# Reading a minibinder's interface with an Immunity 22 family protein

## The starting design

The design is a 90-residue minibinder, and its target is a bacterial Immunity 22 family protein, possibly a single domain of it.

Target sequence: MAMEVSHIWIGVFASSAFEDYFMEHYGDDEAPINRFAEEQGEVFYDHDWIEISYLDDSEASDIRSFVAEHSYSENYLDAVCERAVALRVDRINVFVIADKNEFDNPRSVTGTNYRLEYLGEFNCFT

Starting binder: MSEFFEARFKSGGRRRILRFSENAKRILIFRLKNKSGKPITLFVARDEDDPDVLIIDIYFDGEFYSRYEIPIDPESKEKVEEIINEILSL

Backbone model:
Amino acid sequence: MAMEVSHIWIGVFASSAFEDYFMEHYGDDEAPINRFAEEQGEVFYDHDWIEISYLDDSEASDIRSFVAEHSYSENYLDAVCERAVALRVDRINVFVIADKNEFDNPRSVTGTNYRLEYLGEFNCFT
Amino acid sequence: MSEFFEARFKSGGRRRILRFSENAKRILIFRLKNKSGKPITLFVARDEDDPDVLIIDIYFDGEFYSRYEIPIDPESKEKVEEIINEILSL
């Protein structure tokens, strides 16, 4: 049994904000980059360990059912829900999980028509 | 979760689970790399017109590569795993 550590974010994004924020830009010589990685303080990011889910903001969902479908969710579901309650976040339409090694200083960010809350590190038993 | 769809695969030596419950409406996105380090993005969503069908759109190195339409049932697991493993092997 291997244990991996993941970063998790939850958020509420307007539909137009989601696409602009997560769309990747490809250069000739570089790994893709997007607004998400830039706002997390990365000048490049490894495109290899990111899992994202999105619903249209008119269909924002309760956190437990939204998160339950993600990889290894049984390891972090209860903890994610507890932290969301502490932040008074009832409904989300964005979930992001990424490998711990891909981000040095993950953080919460807020911008025009979006809010992304960093919840911390979580163990995943793979 | 009876009636949900689960496919397992590896990218970069790590295990991933594509999981889609019978009532899920979300768009699921995986950011992955193939054996040569080329970026691959999978967009997975239920078909808007047919709730029994899963759409898998694949982008390779930033460009559209292929689209698959897969029945949402447990028997589709092996086909989905084959599709993903094939693209990761390019």

The binder's strand 3 pairs with a target strand, its I27, I29 and R31 making backbone hydrogen bonds to the target's Y54, I52 and I50. Strand 2 lies across the target's W49 and E69–S73, and strand 4 reaches the target's H47. The binder's R14, R26, R31 and K33 form salt bridges with acidic side chains on the target.

All structures and binding outcomes here are computational estimates, and none has been measured. Each variant is built on the current lead, the best design so far, and replacements always refer to binder residues.

## The loops and strand 2

Is K25T+D61E a gain or a loss for binding, relative to the starting design?

Prediction: Seemingly a gain, and both replacements are carried forward. K25 only grazes the target's L55 and E59, whereas T25 hydrogen-bonds to E59. Position 61 stays marginal beside the target's Y26. The binder's R16 also gains a salt bridge to the target's E4, so the credit is hard to assign.

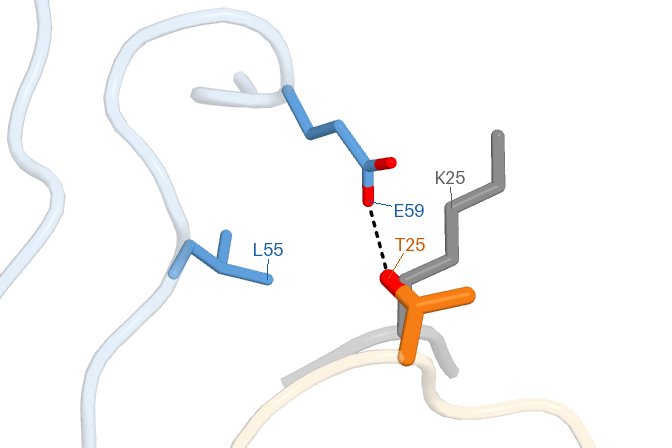
K25T beside the target's L55 and E59, with the old side chain gray, the new one orange and target residues blue. Each close-up shows one of several predicted models, with close polar atoms joined by dashes; the description keeps to bonds found in a majority of the models.

Would R16Y+F30V make the binder better?

Prediction: Probably not; it looks worse. Y16 keeps contact with the target's W49 and hydrogen-bonds to the backbone of its D48, but gives up the E4 salt bridge. The smaller V30 loses phenylalanine's contact with the target's E51. Either loss could matter.

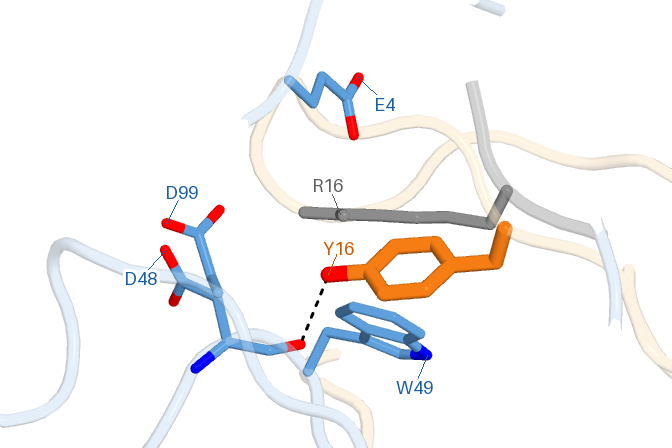
R16Y with the target's E4, D48, W49 and D99.

Which is expected to bind more tightly, R16L+I17K or the current lead?

Prediction: The variant, which becomes the current lead. L16 gives up the salt bridge to the target's E4 but nestles against both W49 and Y72, aromatic rings that suit a nonpolar side chain. K17 keeps the backbone hydrogen bond to the target's S71 and trades contact with Y72 for E69, H70 and S71. The two may be complementary, with leucine taking over the ring that position 17 leaves.

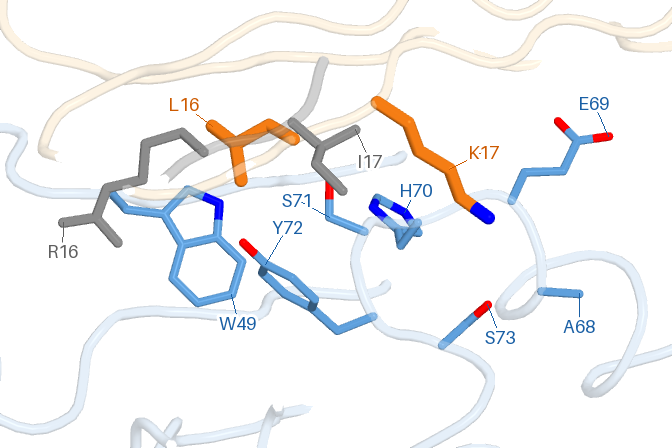
R16L and I17K among the target's W49 and A68–S73.

Does R14N+K17L outperform the current lead?

Prediction: No, it underperforms badly, and the binder sits differently. R14 forms salt bridges with the target's E4, D48 and D99, while the short, neutral N14 only brushes its S71 and Y72. L17 touches the target's E69 but loses the bond to S71. Losing the arginine's charge network plausibly unseats the binder.

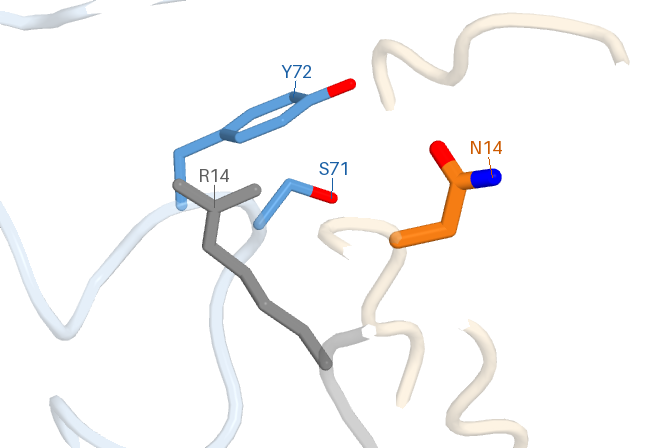
R14N near the target's S71 and Y72, with the old binder laid onto the new pose.

Is K17T+I40V a gain or a loss for binding?

Prediction: Seemingly neither, so the current lead stays. T17 sheds lysine's side-chain contacts but keeps the backbone bond to the target's S71, and the binder's R19 and S21 gain hydrogen bonds nearby. Position 40 hardly reaches the target's H47 with either residue.

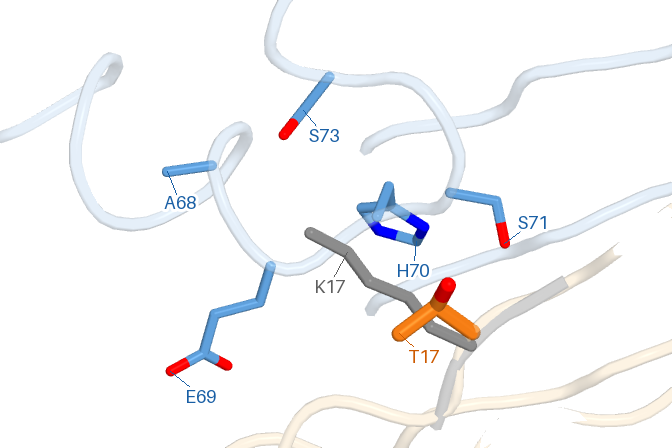
K17T with the target's E69, H70 and S71.

Would T25K+E61D improve the binder?

Prediction: Probably not; it looks unchanged. In the current lead, T25 merely skims the target's L55, and K25 does little more. D61 removes a close approach between E61 and the target's like-charged E30. Since this reverses the first variant at no apparent cost, those loop replacements seem dispensable in this background.

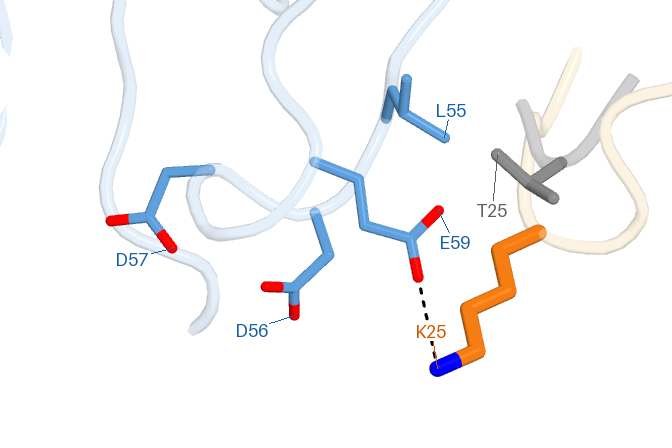
T25K near the target's L55, D56, D57 and E59.

## Strand 3 and the neighbouring strand

Which should bind more tightly, R26E+L28F or the current lead?

Prediction: The current lead, by far; the variant cannot be placed reliably on the target. R26 forms a salt bridge with the target's E69, so glutamate would probably turn attraction into repulsion. F28 adds bulk where leucine only skims the target's I52, S53 and H70.

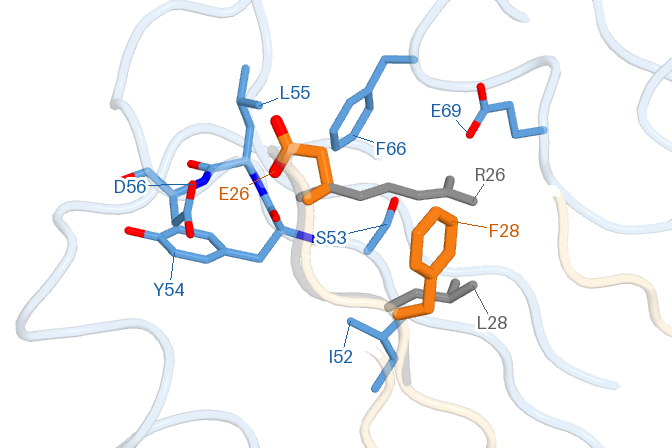
R26E and L28F near the target's I52–D56, F66 and E69, with the variant laid onto the earlier pose.

Is it fair to say that L16Y+L28M outperforms the current lead?

Prediction: No, it underperforms. Y16 makes only glancing contact with the target's W49 and Y72, where leucine fits closely. M28 gains contact with the target's E51 and S53, apparently too little to compensate.

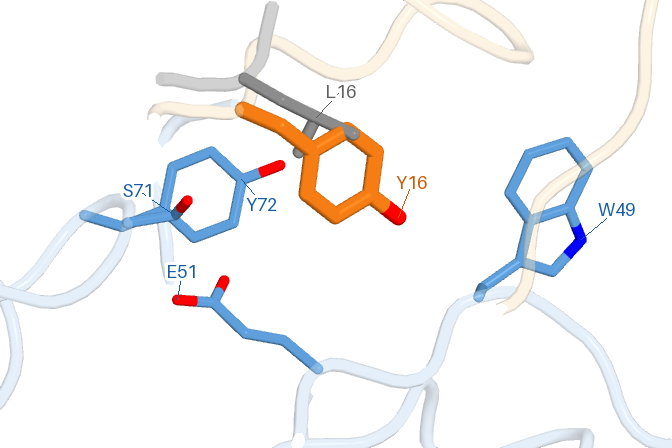
L16Y among the target's W49, E51, S71 and Y72.

Would you call R15K+I29F a gain or a loss?

Prediction: Seemingly a loss. K15 keeps the backbone bond to the target's Y72 but loses arginine's hydrogen bond to the backbone of its T126. F29 preserves the strand pairing and touches the target's I52 as well as F18. The lost bond or a poorer fit of the ring could be responsible; the contacts do not settle it.

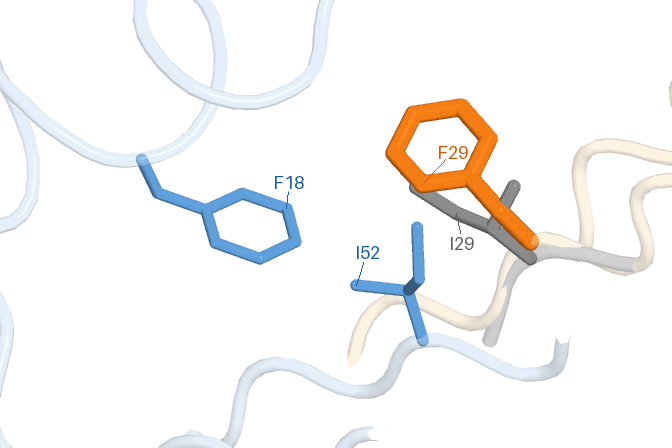
I29F against the target's F18 and I52.

Would R14M+L16F make a better binder?

Prediction: Probably not; it looks much worse. M14 lies against the target's E4, W49 and Y72, but has no charge for salt bridges. F16 keeps the target's W49 and loses Y72. As with asparagine, the result suggests that position 14 needs its positive charge, though neither replacement is tested alone.

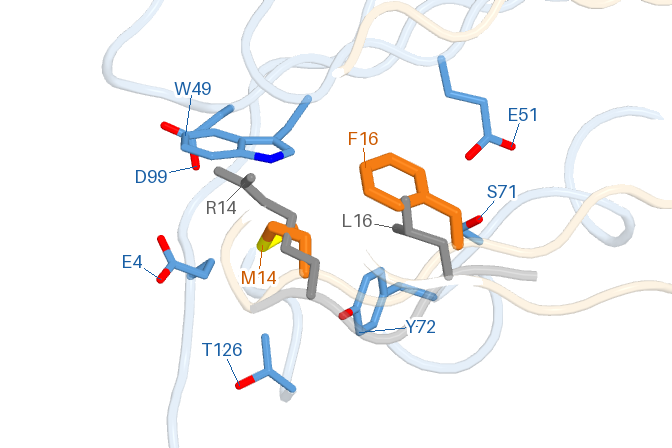
R14M and L16F with the target's E4, W49, Y72 and D99.

Between R19W+I29V and the current lead, which is the tighter binder in the model?

Prediction: The current lead, by a wide margin, as the variant finds no dependable binding position. Tryptophan brings a bulky ring to where R19 meets the target's E69, and valine shortens the side chain that reaches its F18. Crowding, lost nonpolar contact or both may be involved.

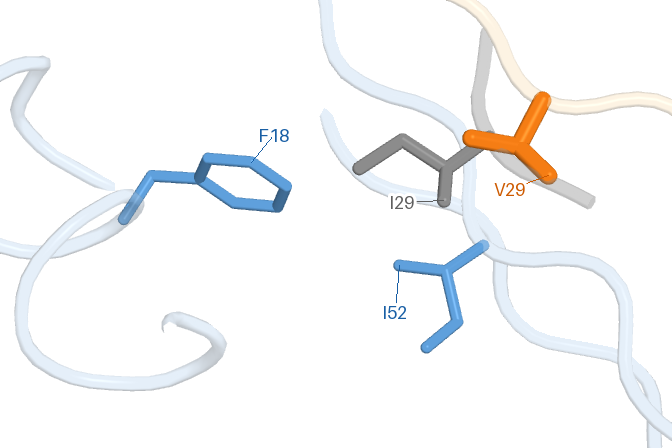
I29V beside the target's F18 and I52.

## Along the paired strands and their flanks

Does K33D+P39T outperform the current lead?

Prediction: No, it is on par and is not kept. D33 swaps salt bridges to the target's D46 and D48 for like-charge proximity, yet makes a backbone bond with its H47. T39 loses the target's Y26 but also hydrogen-bonds to H47. These bonds, with a new salt bridge from the binder's R19 to the target's E69, may offset the charge reversal.

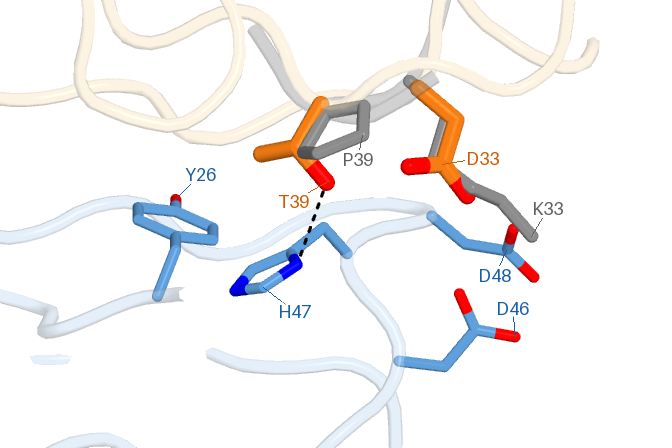
K33D and P39T with the target's Y26, D46, H47 and D48.

Is S21T+R26K a gain or a loss for binding?

Prediction: Seemingly a wash, leaving the current lead in place. K26 retains the salt bridge to the target's E69, and T21 adds a hydrogen bond to the same glutamate. Either positive side chain appears to serve at position 26.

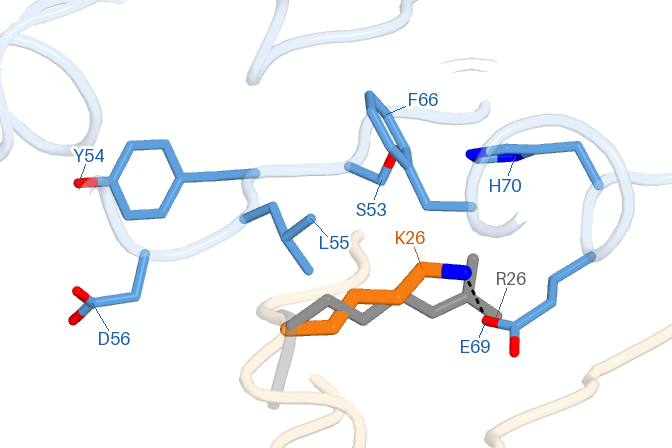
R26K near the target's S53, F66 and E69.

Would L16D+R31Q make the binder better?

Prediction: Probably not; it looks no different. D16 comes near the target's like-charged E51, but still touches its W49 and hydrogen-bonds to S71. Q31 replaces the salt bridge to the target's E24 with hydrogen bonds to E24 and Y45, keeping the backbone pairing with I50. Polar contacts seem able to substitute here.

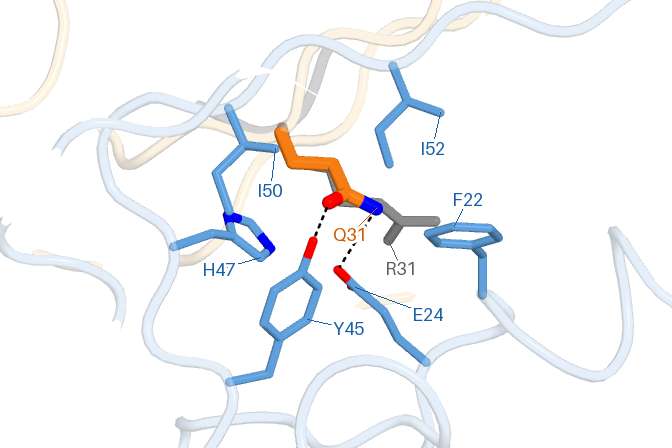
R31Q among the target's F22, E24, Y45, H47 and I50.

Compare L16M+I29R with the current lead: which is expected to bind more tightly?

Prediction: The current lead, and by a lot; no trustworthy complex emerges for the variant. M16 keeps a nonpolar side chain where leucine meets the target's W49 and Y72. R29 puts a charge where isoleucine meets the target's hydrophobic F18, making it the likelier cause.

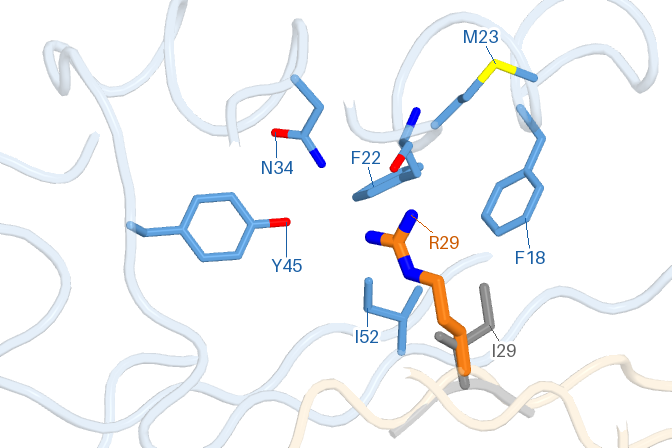
I29R near the target's F18, F22 and I52, with the variant laid onto the earlier pose.

Is it true that L28F+P39L outperforms the current lead?

Prediction: No, the two are level, and the lead stays. F28 gains closer contact with the target's S53 and H70, while L39 exchanges the target's Y26 and H47 for its P32. Because F28 is tolerated here, R26E becomes the stronger suspect in R26E+L28F.

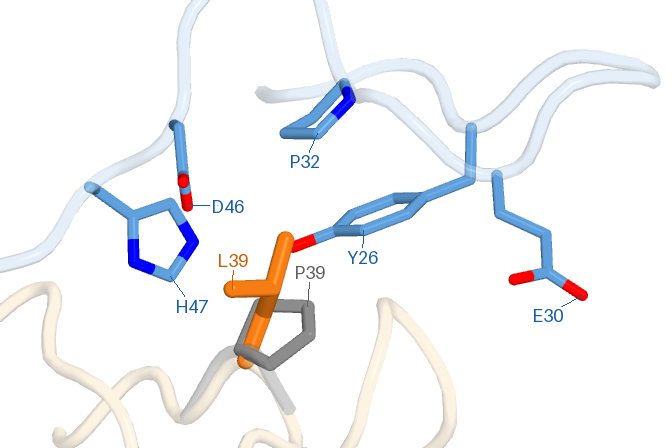
P39L with the target's Y26, P32 and H47.

Does R19L+F30Y amount to a gain or a loss?

Prediction: Seemingly neither, so it is set aside. L19 rests against the target's E69 as arginine does, and Y30 keeps a ring against its E51. Position 19 appears not to need a charge.

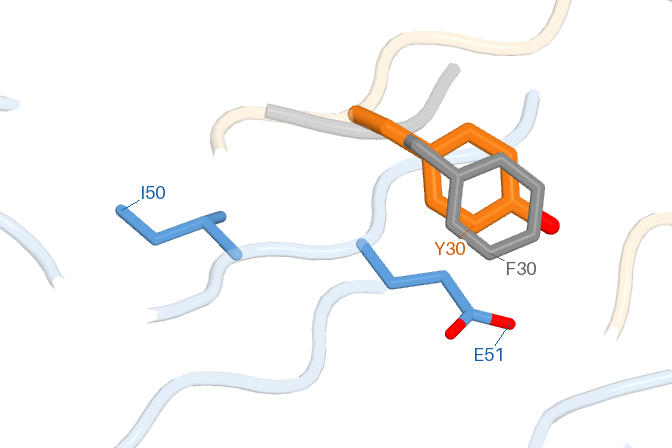
F30Y beside the target's I50 and E51.

Would R26Q+L32F improve the binder?

Prediction: Probably not; it looks far worse. Q26 touches the target's S53, F66 and E69 and hydrogen-bonds to the F66 backbone, but cannot form the salt bridge. F32 loses leucine's contact with the target's W49 and its backbone bond to H47. Both may contribute, and the result fits a preference for positive charge at position 26.

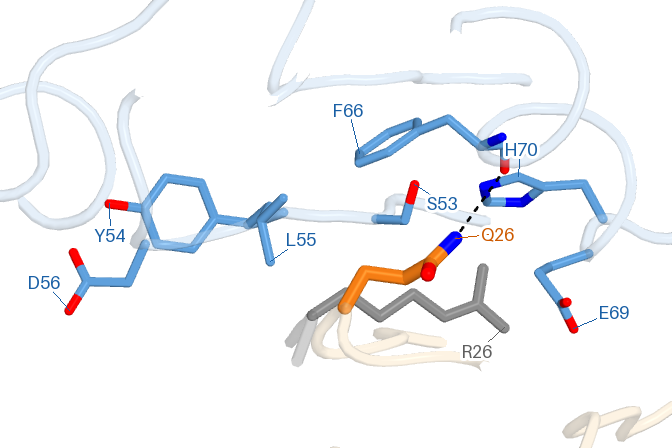
R26Q near the target's S53, F66 and E69.

## What this target wants

The best design carries R16L+I17K+K25T+D61E. Its modelled interface is confident, and it is predicted to bind far better than the starting design.

Final binder: MSEFFEARFKSGGRRLKLRFSENATRILIFRLKNKSGKPITLFVARDEDDPDVLIIDIYFEGEFYSRYEIPIDPESKEKVEEIINEILSL

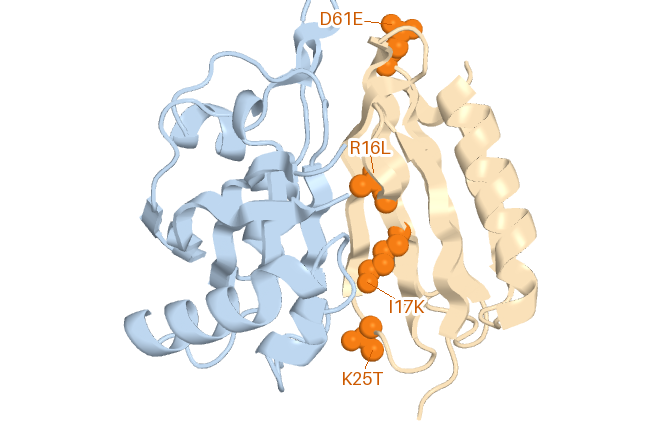
The final complex, with the target pale blue, the binder pale orange and side chains that differ from the start as orange spheres.

Because replacements come in pairs, preferences at single positions are inferences. The predictions favor keeping strand 3 paired with the target's I50–Y54, with the binder's I29 against the target's F18; variants with a smaller, aromatic or charged residue there all fare worse. They also favor arginine at binder position 14, facing the target's E4, D48 and D99, and arginine or lysine at 26, facing its E69.

Around the target's W49 and Y72, the favored binder residues are leucines at 16 and 32, with K17 alongside, although variants containing D16 or T17 hold level. R15 and an aromatic residue at 30 also seem worth retaining. Binder positions 21, 25, 31, 33, 39, 40 and 61 tolerate the alternatives tried, so not every salt bridge appears essential.

The predictions argue against removing the positive charge at binder position 14 or 26, replacing I29, or putting aromatic rings at 16, 19 or 32.